The target is TsaE, a gammaproteobacterial protein involved in making the tRNA modification threonylcarbamoyladenosine. Its site combines an exposed strand edge with a neighbouring hydrophobic surface near the N-terminus.

Target sequence: MALGGALAGQFADGGIVYLSGDLGVGKTTLVRGLLRALGYEGRVKSPSYGLIESYVIDGRDIHHLDLYRLGHGEEIAYLGLEDLLTEGSLLLVEWPERGEGWLPGPDWHIHIDDREGGGRTIRVKR

Starting minibinder, 86 residues: MSKRERRKLSKEDVELLEYYLEKLRNSPDPSGDPRAYLEISGLHIKVRRDPNGEYEITIYPTNPDNPNYPELIEEIFIVFFEFLAQ

The binder's third strand pairs with the backbone of target Arg120, Ile122 and Val124, while its second helix lies against target Leu3, Trp108, Ile110 and their neighbours. All structures and changes in binding here are computed, not measured.

## Candidate 1

The p.Glu54Arg/p.Ala85Ser variant is predicted to associate less readily than the starting design, which remains the running best. Strand position 54 trades a salt bridge with target Arg123 for a like-charge encounter, while helix residue Ser85 adds a hydrogen bond to target Gln10. Repulsion is a plausible cause, though neither substitution is tested alone.

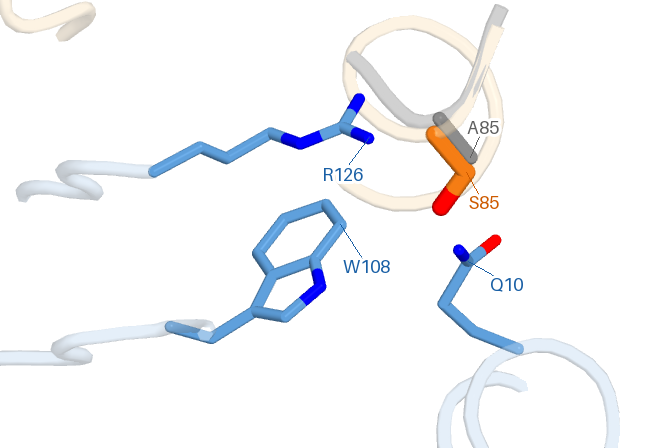
The p.Ala85Ser substitution, old side chain gray and new orange, with target Gln10, Trp108 and Arg126 in blue. Throughout, dashed lines are the polar contacts of just the one model drawn; the text goes by what most predictions agree on, which may be fewer bonds.

## Candidate 2

Under p.Leu84Phe, predicted affinity holds steady. The ring keeps leucine's contacts with target Trp108 and Val124, and the backbone hydrogen bond to target Arg126 persists. The extra bulk seems to add nothing, and Leu84 stays.

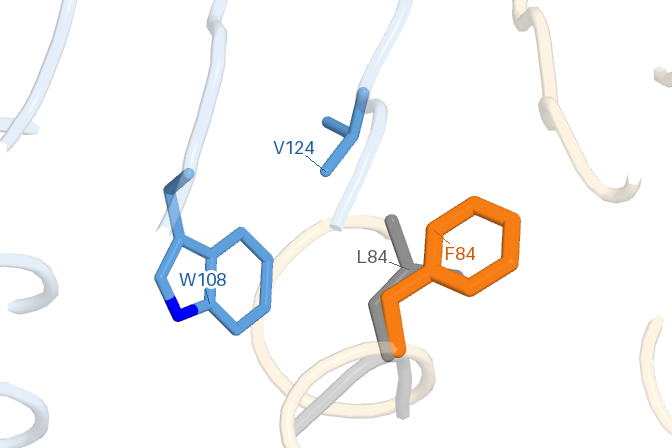
The p.Leu84Phe substitution beside target Trp108 and Val124.

## Candidate 3

The modelled grip of p.Arg4Leu/p.Ala85Trp neither tightens nor loosens. Binder loop position 4 has no lasting target contact in either form. Trp85 keeps alanine's contacts with target Gln10 and Trp108 and also reaches Phe11, without evident benefit. Neither substitution is kept.

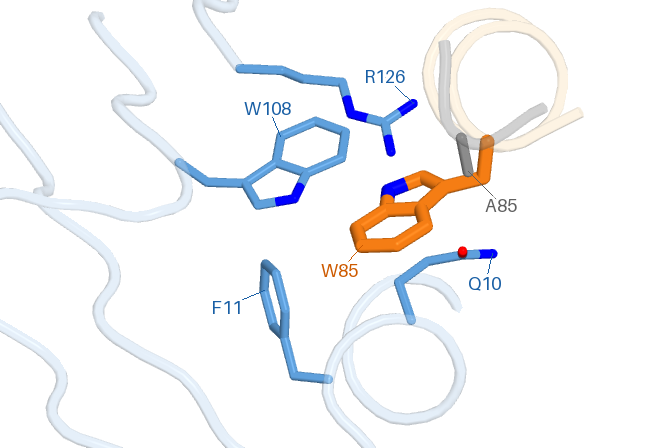
The p.Ala85Trp substitution with target Gln10, Phe11 and Trp108.

## Candidate 4

As I read the prediction, p.Pro61Ser is a non-event for binding. Serine gives up this strand position's contact with target Gly118, which suggests that the contact matters little in this pose. Proline stays.

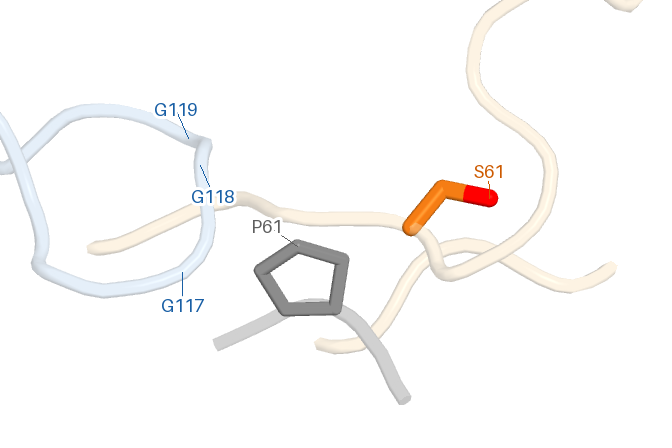
The p.Pro61Ser substitution near target Gly117, Gly118 and Gly119.

## Candidate 5

According to the prediction, p.Thr58Lys/p.Phe77Leu binds worse than the running best. On the strand, Lys58 loses threonine's hydrogen bond to target Thr121 and brings positive charge near Arg115. On the helix, Leu77 keeps target Ile122 but exchanges Arg120 for Leu3. Either change could be responsible, and both are dropped.

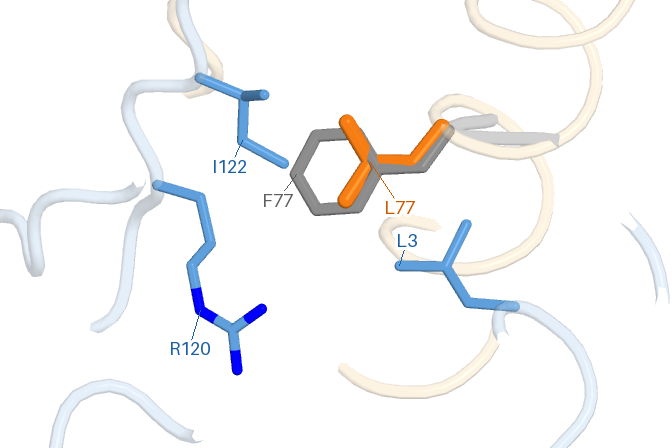
The p.Phe77Leu substitution among target Leu3, Arg120 and Ile122.

## Candidate 6

The p.Glu74Asp substitution is likely an improvement in the model, and it becomes the running best. Glutamate hydrogen-bonds to the backbone of target Ala2, whereas the shorter aspartate only grazes target Met1 and Leu3. These contacts do not explain the gain.

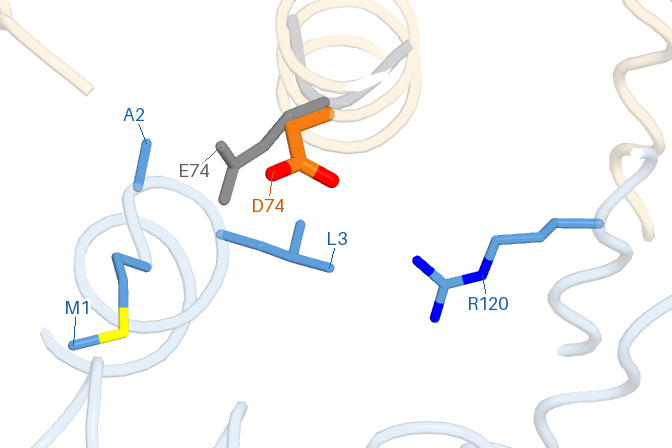
The p.Glu74Asp substitution with target Met1, Ala2, Leu3 and Arg120.

## Candidate 7

The p.Glu56Ser variant is expected to associate about as readily as the running best. Serine still touches target Arg123 but loses the salt bridge to it, along with the contact with target Thr121. That charge pair appears dispensable, though Glu56 stays.

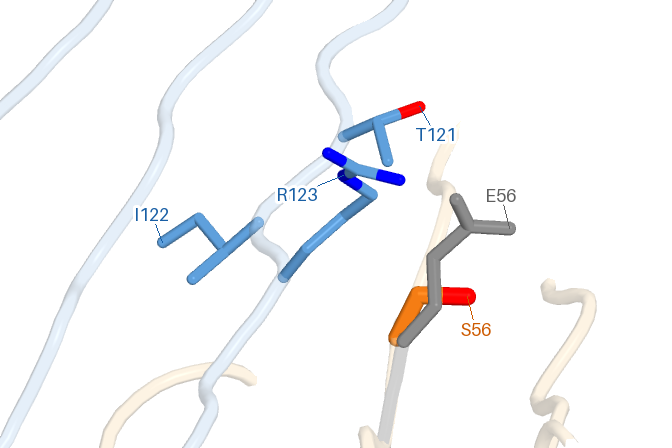
The p.Glu56Ser substitution opposite target Thr121, Ile122 and Arg123.

## Candidate 8

Under p.Leu84Trp, computed affinity goes down. Tryptophan retains the contact with target Trp108 and the backbone bond to Arg126, but loses Val124. Since leucine and phenylalanine both reach that valine, the indole may be too large to settle beside it. Leu84 is retained.

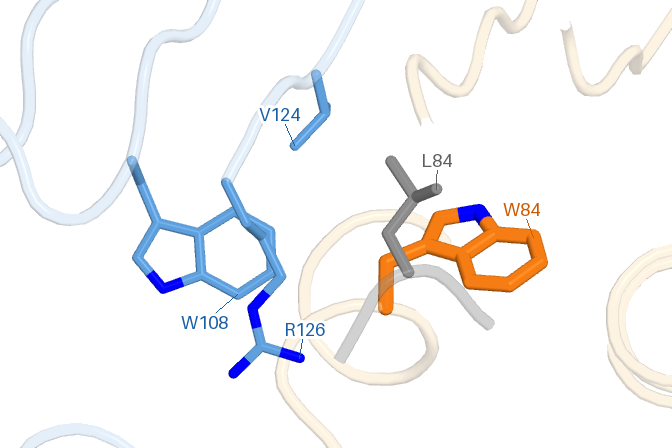
The p.Leu84Trp substitution with target Trp108, Val124 and Arg126.

## Candidate 9

The predicted grip of p.Phe81Ala/p.Ala85His loosens sharply, and the pair is discarded. In the running best, Phe81 meets target Leu3, Trp108, Ile110, Ile122 and Val124, and Ala85 meets target Gln10 and Trp108. The variant cannot be placed reliably, so its contacts are unknown. Alanine may leave the hydrophobic centre unfilled, but histidine could also contribute.

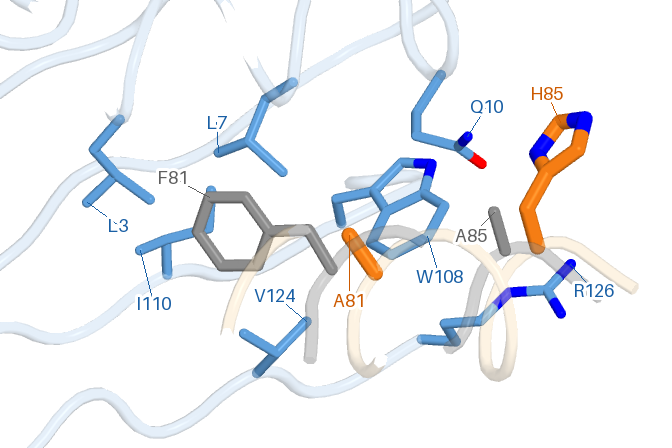
The p.Phe81Ala/p.Ala85His substitutions with target Leu3, Gln10, Trp108, Ile110 and Val124.

## Candidate 10

I read p.Tyr60Leu/p.Phe81Leu as a predicted gain for binding, and both substitutions carry forward. Leu60 rests on target Arg115 as tyrosine does. Leu81 keeps target Trp108 and Ile110 but exchanges Leu3, Ile122 and Val124 for Leu7 and Leu34. The binder shifts, bringing its Ile73 against target Arg120 and its Asp74 into a salt bridge with that arginine. A smaller hydrophobic residue at 81 may permit this seating, though its share is not isolated.

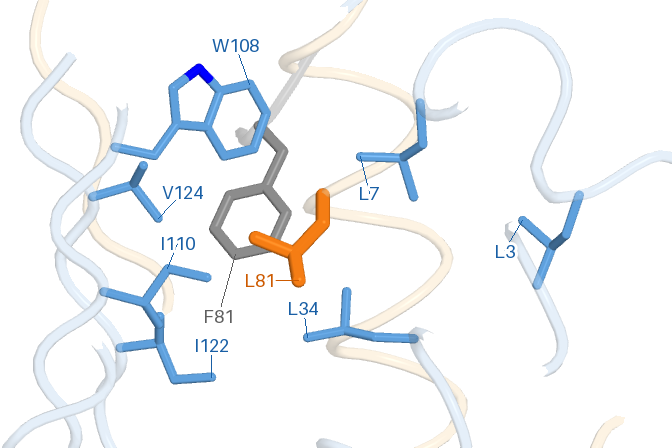
The p.Phe81Leu substitution among target Leu3, Leu7, Leu34, Trp108 and Ile110.

## Candidate 11

By the prediction, p.Leu81Tyr binds far worse than the running best. Tyrosine leaves target Leu7 and Leu34 for phenylalanine's former partners, and the binder moves again, breaking the contacts of its Ile73 and Asp74 with target Arg120. An aromatic ring seems to oppose the newer seating, and a hydroxyl may be costly in such nonpolar surroundings. Leu81 stays.

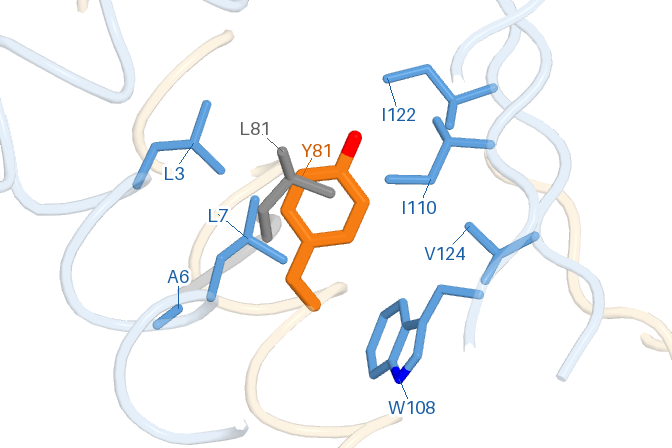
The p.Leu81Tyr substitution among target Leu3, Trp108, Ile110, Ile122 and Val124.

## Candidate 12

In the model, p.Ile73Arg is likely an improvement, and it is kept. Arginine lies against target Arg120 as isoleucine does, now pairing like charges, and binder Asp74 loses its salt bridge there. Binder Leu84 regains contact with target Trp108, but the local chemistry does not account for the result.

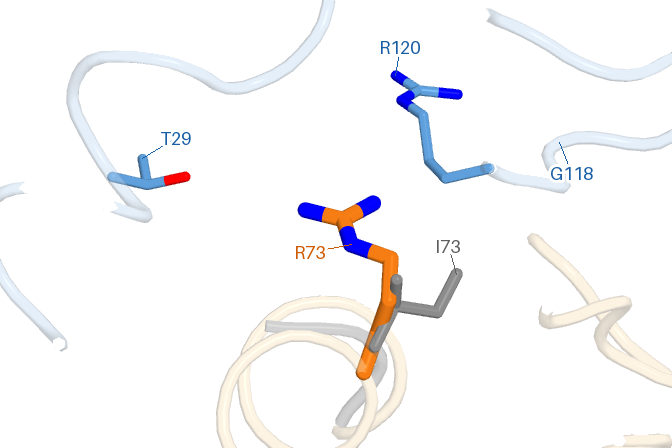
The p.Ile73Arg substitution with target Thr29, Gly118 and Arg120.

## Candidate 13

The p.Thr58Gln/p.Pro61His variant is computed to associate less readily than the running best and is set aside. Gln58 touches target Thr121 without threonine's hydrogen bond, and His61 loses proline's contact with target Gly118. Binder Pro64 and Tyr69 also leave that glycine-rich loop. Either the missing bond or the looser loop packing could explain the decline.

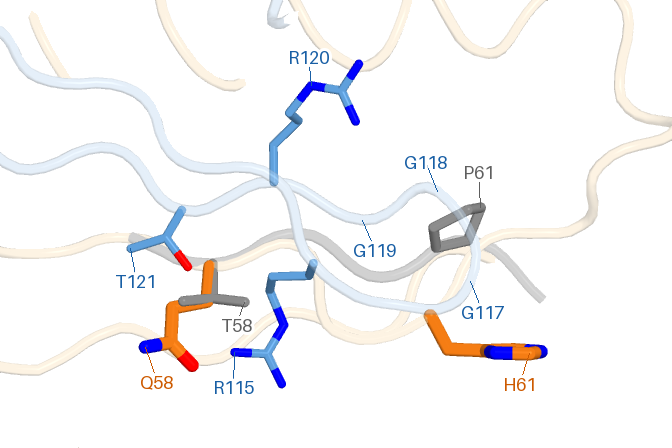
The p.Thr58Gln/p.Pro61His substitutions with target Arg115, Gly117, Gly118 and Thr121.

## Candidate 14

Under p.Tyr69Ile/p.Ile78Glu, predicted affinity goes up, giving a new running best. Ile69 stays against target Gly118 without tyrosine's hydrogen bond, and as the binder repositions, its Arg73 bonds to that backbone instead.

Position 78 leaves target Leu30, Gly33 and Leu34 to lie along Met1, Ala2 and Leu3, hydrogen-bonding to the target backbone at Gly4, Gly5 and Ala6. A helix begins there, and its free amide groups suit a carboxylate. Such capping is a plausible source of the gain, although the substitutions arrive together.

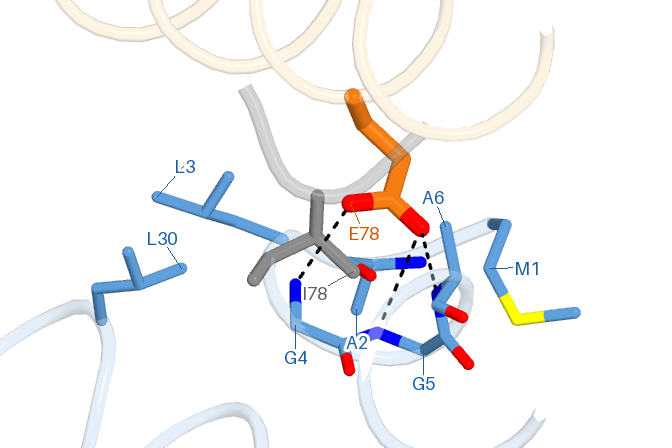
The p.Ile78Glu substitution with target Met1 through Ala6 and Leu30.

## Candidate 15

The modelled grip of p.Tyr55Phe loosens greatly, so tyrosine stays. Removing the hydroxyl preserves this strand residue's backbone bond to target Val124. Elsewhere, binder Ile57, Ile69 and Asp74 lose contacts while Leu81 and Ala85 gain some. The hydroxyl may help indirectly, but the contacts at 55 do not explain so large a loss.

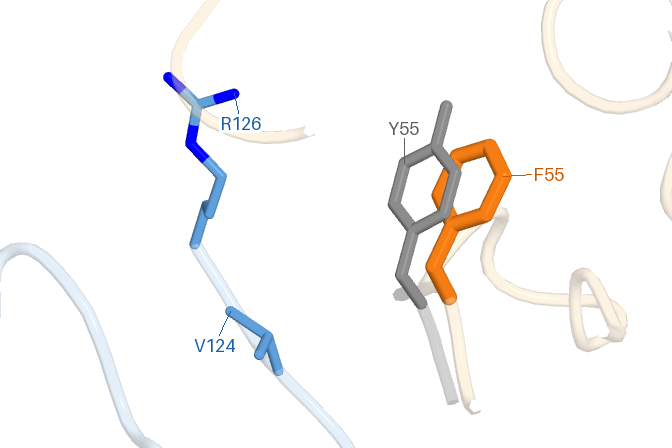
The p.Tyr55Phe substitution beside target Val124 and Arg126.

## Candidate 16

As I see the prediction, p.Glu78Ile/p.Leu81Met is a large loss for binding, and neither change is kept. Ile78 still touches target Met1 and Leu3 but cannot cap the helix. Met81 sits against target Leu7, Trp108, Ile110 and Val124, which leucine only brushes in the current pose. The result fits a valuable cap, though methionine may share the blame.

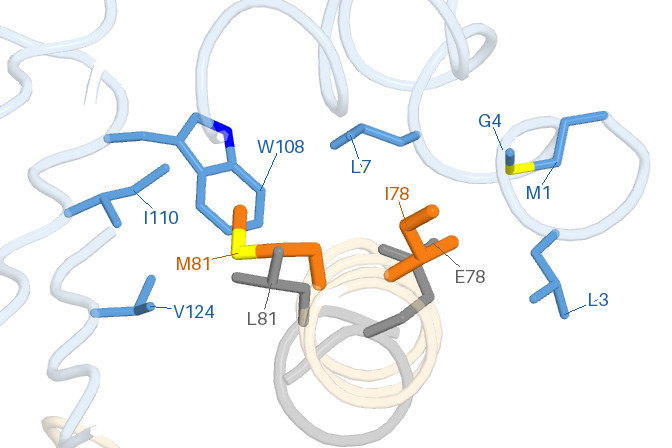
The p.Glu78Ile/p.Leu81Met substitutions with target Met1, Leu3, Gly4, Leu7 and Trp108.

## Candidate 17

According to the prediction, p.Asp74Glu binds worse than the running best, so aspartate stays. Both side chains touch target Leu3, leaving the difference unexplained, but the preference for the shorter acid agrees with candidate 6.

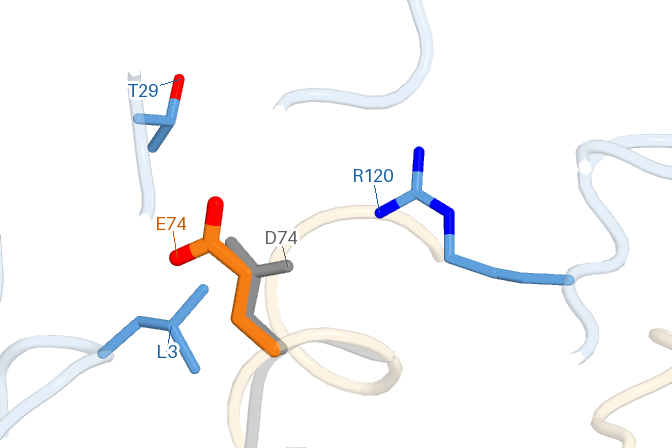
The p.Asp74Glu substitution with target Leu3, Thr29 and Arg120.

## The final design

Candidate 14 is the overall best, carrying p.Tyr60Leu/p.Tyr69Ile/p.Ile73Arg/p.Glu74Asp/p.Ile78Glu/p.Phe81Leu. It is predicted to bind far better than the starting design, through a confidently modelled interface.

Final sequence: MSKRERRKLSKEDVELLEYYLEKLRNSPDPSGDPRAYLEISGLHIKVRRDPNGEYEITILPTNPDNPNIPELRDEIFEVFLEFLAQ

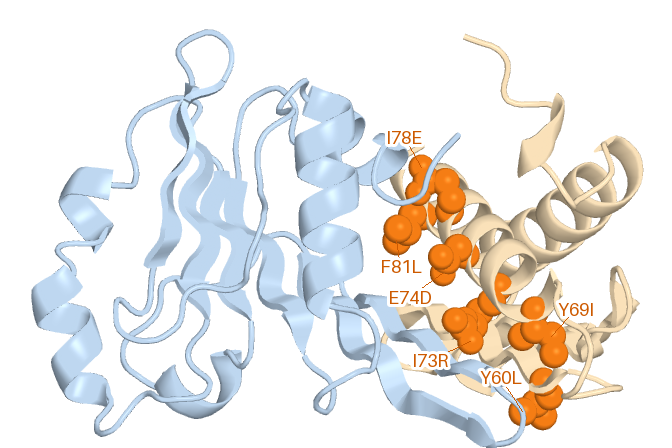
The final complex, with the target pale blue, the binder pale orange and side chains that differ from the start as orange spheres.

## What the target wants

The predictions favor a binder strand whose positions 55, 57 and 59 pair with the backbone of target Val124, Ile122 and Arg120. Position 55 needs its tyrosine, with phenylalanine a poor replacement. Thr58 is the safer choice opposite target Thr121, and positive charge at binder 54 or 58 looks risky near the target's arginines, though both lessons come from paired substitutions.

On the binder helix, they favor Glu78 to cap the target's first helix, arginine at 73 and aspartate over glutamate at 74. Binder Phe77, Phe80 and Leu84 cover the hydrophobic surface, with leucine at 81 in the best designs. Tyrosine at 81 and tryptophan at 84 are best avoided: this surface appears to prefer a moderate nonpolar side chain at both positions to the bulkiest one available.